The target is a DUF4426 domain-containing protein from Gammaproteobacteria.

Target sequence: MKTARVRSMYWVAALCLLALLASTVQANSFEYENYIFHYNALRTDELPAESTQKAGIQRSRNRGMINLALRQKQADGSTTAITAAISASAVNLNNQYRELSLREMRDGDAIYYIGDFPINNQETLRFQINVLPDGASKPFKVQFEKEFFTGP

Starting binder sequence: DHYLRALIRFLEQFINNIYAGYRMFQGIMERYGDMFSPEERAEIEKEMKETKDMLKKFLREMIAELQKLLAQ

Structure prediction before any mutation:
Amino acid sequence: MKTARVRSMYWVAALCLLALLASTVQANSFEYENYIFHYNALRTDELPAESTQKAGIQRSRNRGMINLALRQKQADGSTTAITAAISASAVNLNNQYRELSLREMRDGDAIYYIGDFPINNQETLRFQINVLPDGASKPFKVQFEKEFFTGP
Amino acid sequence: DHYLRALIRFLEQFINNIYAGYRMFQGIMERYGDMFSPEERAEIEKEMKETKDMLKKFLREMIAELQKLLAQ
Repeated sequence: MKTARVRSMYWVAALCLLALLASTVQANSFEYENYIFHYNALRTDELPAESTQKAGIQRSRNRGMINLALRQKQADGSTTAITAAISASAVNLNNQYRELSLREMRDGDAIYYIGDFPINNQETLRFQINVLPDGASKPFKVQFEKEFFTGP
Repeated sequence: DHYLRALIRFLEQFINNIYAGYRMFQGIMERYGDMFSPEERAEIEKEMKETKDMLKKFLREMIAELQKLLAQ
């Protein structure tokens, strides 16, 4: 009993510490072999109007978006953007599944994939992403969660 | 009123930072989890998952209470 209460406080402290560390490192990336896959999810009204207009996205507190980019590490330590076959879906806590339509966007040498979708307040979405880099023999999977807030 | 909105936004961001921290924990366990017996590993993963769920619930309740104050 006594040790269980102390253990519970330590687990809270540990998770809070990890959350703080995650905010200071390059979060929202996944490394696999020589690939780096960047991902992000946010409400569409959190973007500058110029960015949403360029991407053809309606700004709204009731719409979310994901932004995905695949880069490949080179021998000299630099990375380059590469194309991939990417599919994405979102699942909420009630196991309601949605396929996400992605568009390829280019900005200079950058290549990224964008999809937008409706959201509900306090909806937690788990994104399930399959990535097959061009020229690769097999895909890899990325999952992450985001909780959206649409309230005042 | 301005300060209440800022606090709510901070708490919302903190919920998503908890998700990022939990992903980091999962990565640590994937890399180093074999240092523990299967029973120890299962307990560690259970405790962290329950802690994540408890913190989420607590933060959502705080946000709901603050939103009530804004509505007054």

Every structure and binding outcome here comes from prediction, and none has been measured.

## Mutant 1: positions 24 and 60

The binder changes from M to L at position 24, in helix 1, and from R to H at position 60, in helix 2. M24 rests against the target's helical L18, L21 and A22, while R60 hydrogen-bonds to target T124 and forms a salt bridge with E147.

The predicted grip tightens, and this mutant becomes the current lead. L24 keeps target L18, which binder F25 now also meets, and H60 lies against target E147 and hydrogen-bonds to it. Closer nonpolar packing may help, but neither change can be credited alone.

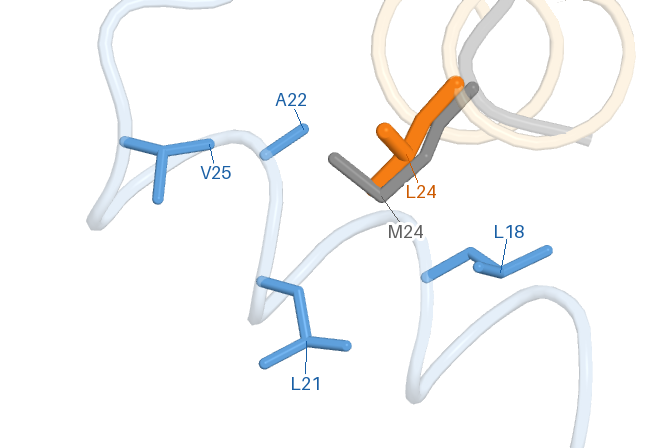
M to L at position 24 beside target L18, L21, A22 and V25, with the old side chain gray, the new one orange and target residues blue. Here and below, any dashes link polar atoms that lie close in one sampled model; only those that persist from model to model count as bonds in the text.

## Mutant 2: position 12

The change is E to L at position 12, in helix 1, where the glutamate lies against the target's loop residue F149.

Our model estimates that binding falls sharply, so the lead stays. The mutant cannot be placed reliably on the target. Leucine looks like a natural partner for an aromatic ring, but glutamate's charged tip may matter in a way the contacts do not reveal.

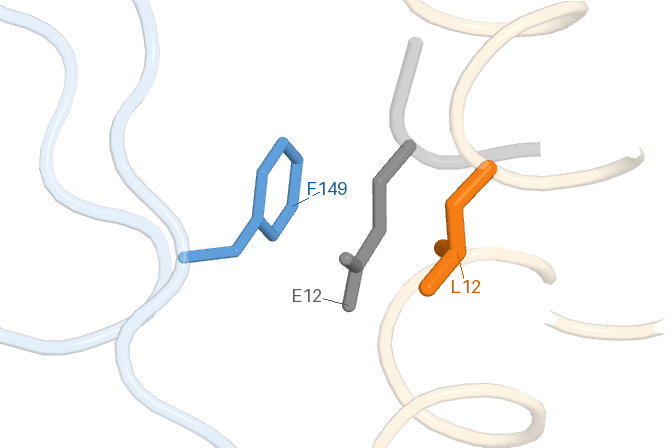
E to L at position 12 near target F149, with the mutant laid onto the earlier design's pose.

## Mutant 3: position 55

In helix 2, L to M at position 55 replaces a side chain touching target V12.

With this change, affinity is expected to hold roughly steady, and the lead is kept. M55 reaches target V12 and L15. Binder T51 loses target L15, while binder E43 gains a salt bridge to target R7. The gains and losses probably offset each other.

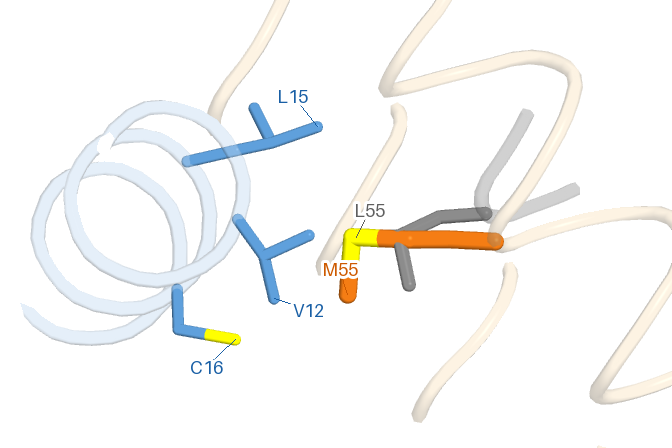
L to M at position 55 with target V12, L15 and C16.

## Mutant 4: position 20

A to F at position 20 alters a helix 1 residue that only grazes target A22.

The modelled grip loosens, and the change is dropped. No dependable bound arrangement emerges, possibly because a phenyl ring needs more room than this site offers.

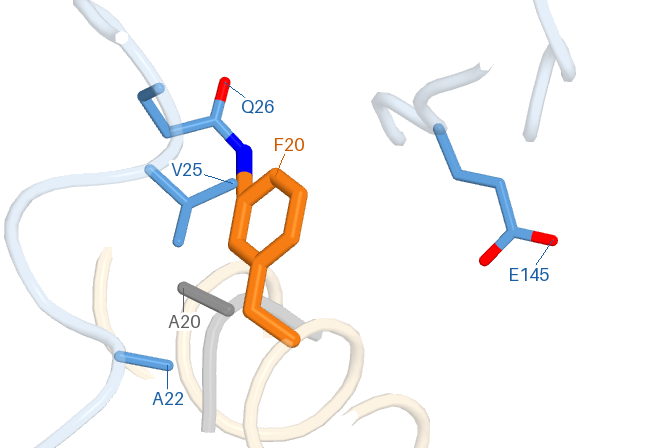
A to F at position 20 with target A22, V25, Q26 and E145.

## Mutant 5: position 16

The change is N to D at position 16, in helix 1. The asparagine leans on target K146 and hydrogen-bonds to the backbone of E147, in a strand.

Our model predicts much weaker binding, and the lead stands. The mutant has no convincing placement. Aspartate has nearly the same shape but lacks the amide's hydrogen-bond donor, so it probably cannot make the same backbone bond.

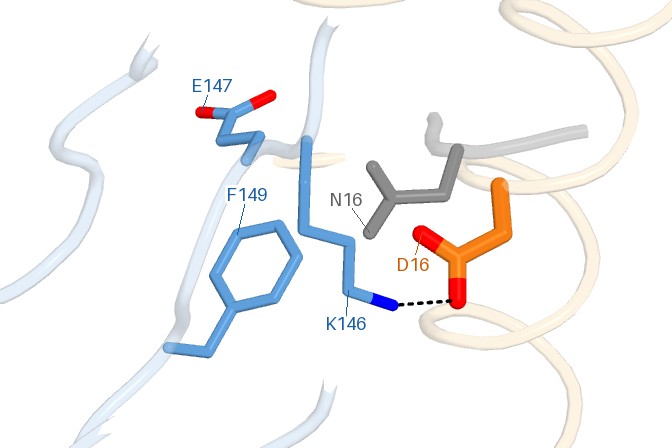
N to D at position 16 with target K146, E147 and F149.

## Mutant 6: positions 21 and 25

Helix 1 takes G to M at position 21 and F to M at position 25. G21 skims target L15, L18, A19 and A22, and F25 sits against L18.

Should the binder carry both, its affinity is predicted to fall, so neither is kept. M21 meets target L18, A19 and A22, M25 shifts to W11 and L15, and binder F14 gains target L20. However, binder I18 and M48 lose target L15, and binder E47 loses target W11. The pair seems to disturb the existing packing, though either change could be responsible.

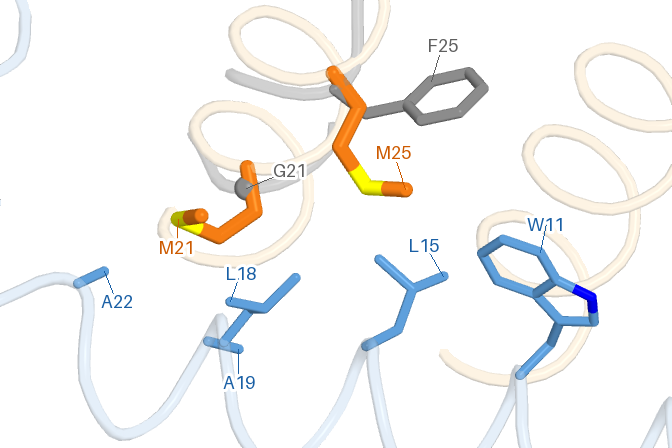
G to M at position 21 and F to M at position 25 with target W11, L15, L18, A19 and A22.

## Mutant 7: positions 12 and 16

This mutant combines E to M at position 12 with N to S at position 16. E12 touches target F149, and N16 touches target K146 and bonds to the E147 backbone.

The computed grip loosens greatly, leaving the lead in place. How this mutant would sit is uncertain. Serine may be too short for the backbone bond, and methionine lacks glutamate's charge, but their effects cannot be separated.

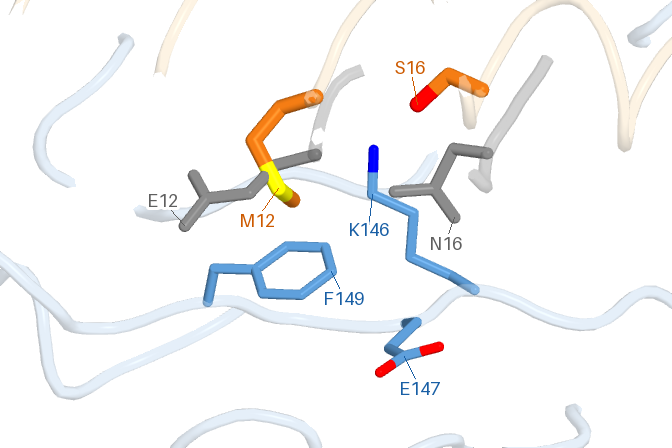
E to M at position 12 and N to S at position 16 near target K146, E147 and F149, laid onto the earlier design's pose.

## Mutant 8: position 44

I to A at position 44 shortens a helix 2 side chain resting on target W11.

Our model estimates little change in binding, and the lead keeps I44. A44 only brushes the tryptophan, and binder Y19 picks up target E147. Other binder residues also cover W11, which may make this contact dispensable.

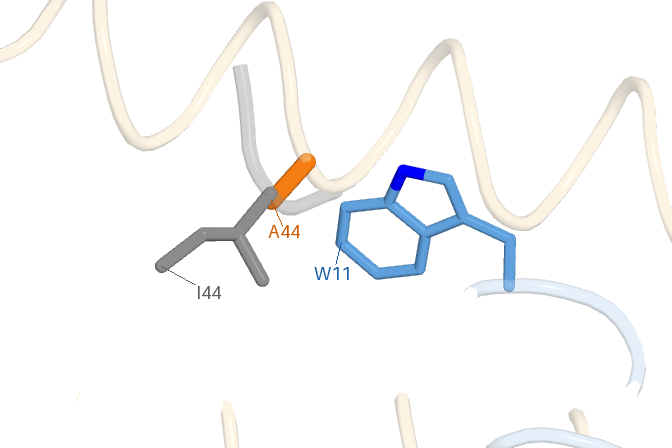
I to A at position 44 with target W11.

## Mutant 9: position 17

The change is N to E at position 17, in helix 1, where the asparagine makes slight contact with target A19.

Affinity is expected to stay about level, and the change is not adopted. E17 is just as marginal, so its charge probably has little to act on.

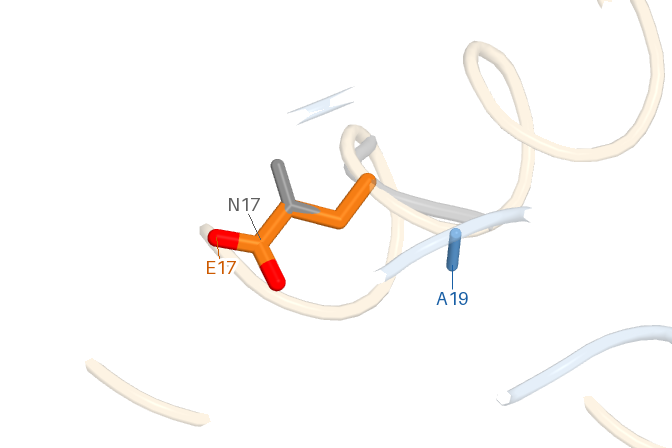
N to E at position 17 with target A19.

## Mutant 10: position 16

N to Q at position 16 lengthens the residue that touches target K146 and bonds to the E147 backbone.

The predicted grip is far looser, and the lead stays. No trustworthy complex results. Glutamine keeps the amide but carries it one carbon farther out. Together with the aspartate and serine mutants, this suggests that the site needs both asparagine's chemistry and its length.

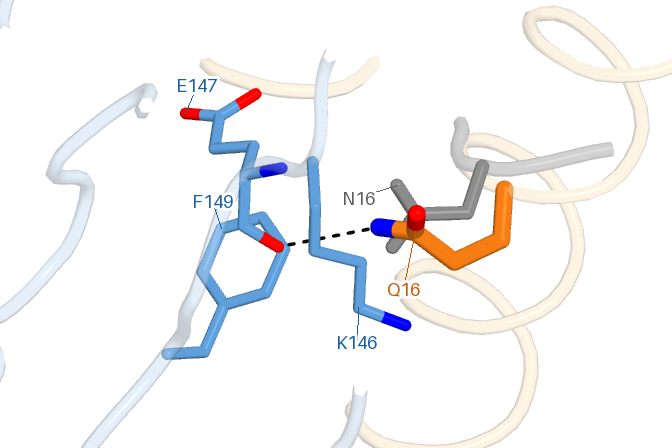
N to Q at position 16 with target K146, E147 and F149.

## Mutant 11: position 19

The change is Y to S at position 19, in helix 1. The tyrosine lies against target T124 and E145 and hydrogen-bonds to T124.

Our model estimates a large boost in binding, making this the current lead. S19 hardly reaches target E145, but binder R23 leaves target F144 to lie along E145 and form a salt bridge. Binder K52 gains target L15 as binder T51 loses it, and binder N16 loses target K146. The ring may have obstructed a better fit, despite its own hydrogen bond.

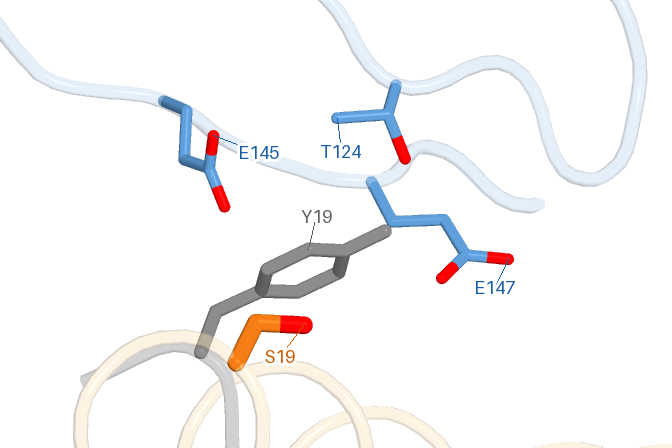
Y to S at position 19 with target T124, E145 and E147.

## Mutant 12: position 12

E to L at position 12 returns, now on the lead carrying S19. The glutamate still touches target F149.

Should the binder carry leucine here, its predicted affinity drops steeply, so E12 stays. Again there is no reliable placement. Seeing this in both backgrounds suggests that glutamate supplies something beyond nonpolar contact.

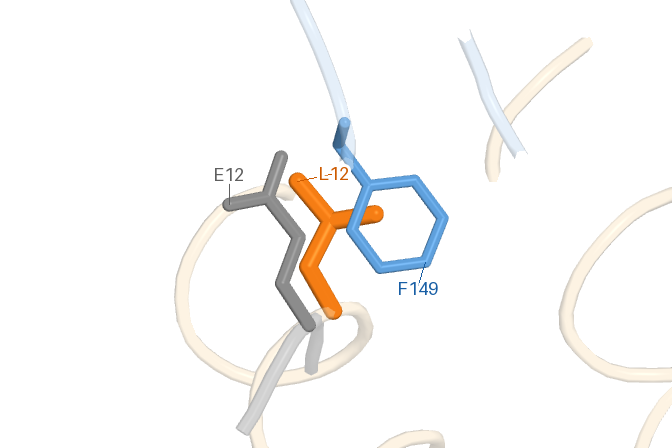
E to L at position 12 with target F149.

## Mutant 13: position 9

R to Q at position 9 replaces a helix 1 arginine that hydrogen-bonds to the backbone of the target's last residue, P152, while sitting near the like-charged target R43.

The modelled grip loosens, and the lead is unchanged. Q9 makes no lasting contact with the target. The backbone bond apparently outweighs any repulsion.

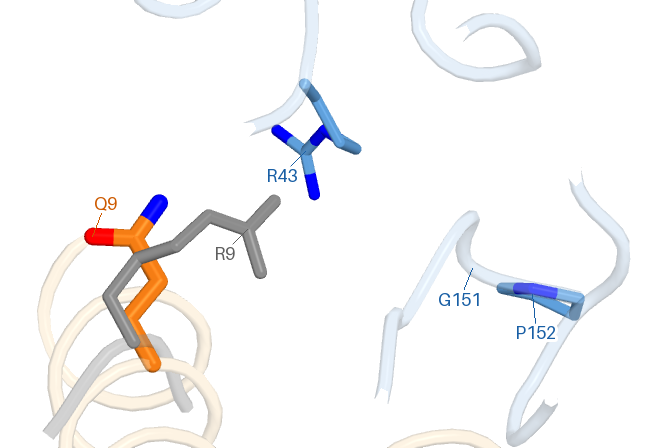
R to Q at position 9 with target R43, G151 and P152.

## Mutant 14: position 14

F to T at position 14 removes a helix 1 ring that just brushes target C16.

Our model finds binding essentially unchanged, and the lead keeps F14. T14 has no consistent target partner, while binder L55 gains target V12. The ring probably contributes little to the interface.

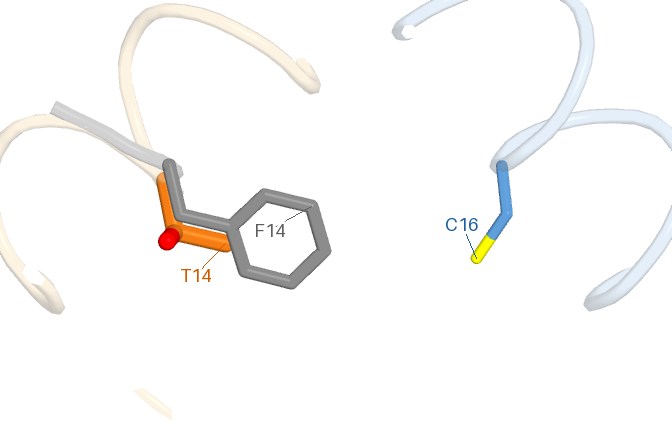
F to T at position 14 with target C16.

## Mutant 15: position 22

The change is Y to R at position 22, in helix 1, where the tyrosine lightly touches target L15.

Affinity is predicted to fall, and the change is set aside. R22 touches L15 just as lightly, while binder F14 and N17 settle against target C16 and A19, respectively. These contacts do not explain the decline.

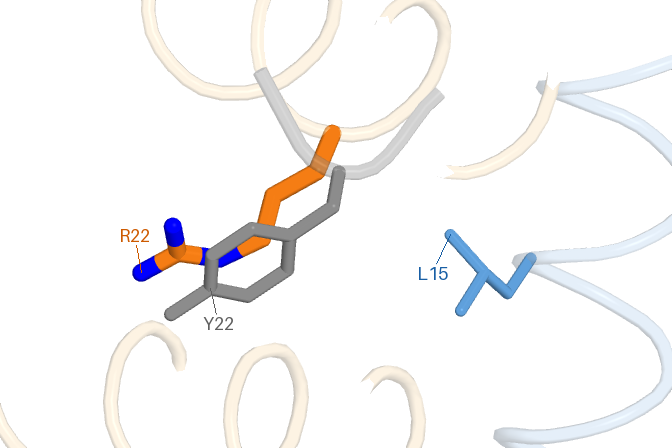
Y to R at position 22 with target L15.

## Mutant 16: position 15

I to V at position 15 trims a helix 1 side chain lying against target F149.

The computed grip tightens, and this mutant becomes the current lead. V15 keeps F149, while binder I63 gains target F149 and binder Q67 gains target P152. The smaller side chain may let the target's tail settle closer to helix 2.

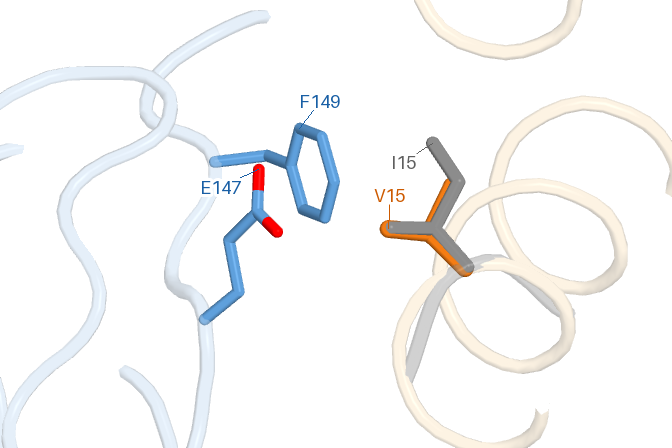
I to V at position 15 with target E147 and F149.

## What the target wants

The best design carries V15, S19, L24 and H60. It is predicted to bind far better than the start, with a confidently modelled interface.

Final binder sequence: DHYLRALIRFLEQFVNNISAGYRLFQGIMERYGDMFSPEERAEIEKEMKETKDMLKKFLHEMIAELQKLLAQ

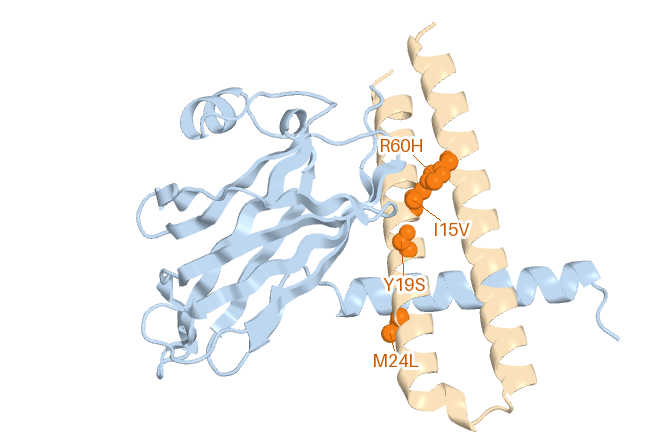
The whole final complex, with the target pale blue, the binder pale orange and side chains that differ from the start as orange spheres.

Along the target's last strand and tail, the predictions favor precise polar partners. Binder N16 bonds to the E147 backbone, and binder R9 to that of P152. Binder R23 pairs with target E145, and binder K56 and H60 engage target E147. Around target F149, they favor glutamate at binder position 12 and a compact valine at 15, joined by binder H60 and I63. Small serine is preferred to tyrosine at binder position 19.

On the target's helix, the predictions favor largely nonpolar cover of W11, V12, L15, L18 and A22, supplied by binder I18, L24, F25, M48 and T51, with binder E47 pairing with target R7. Binder positions 14, 17, 44 and 55 tolerate the changes tried.

The predictions argue most strongly against replacing binder N16 or making position 12 nonpolar. They also disfavor glutamine at binder position 9, a bulky ring at 20, arginine at 22, and methionines together at 21 and 25.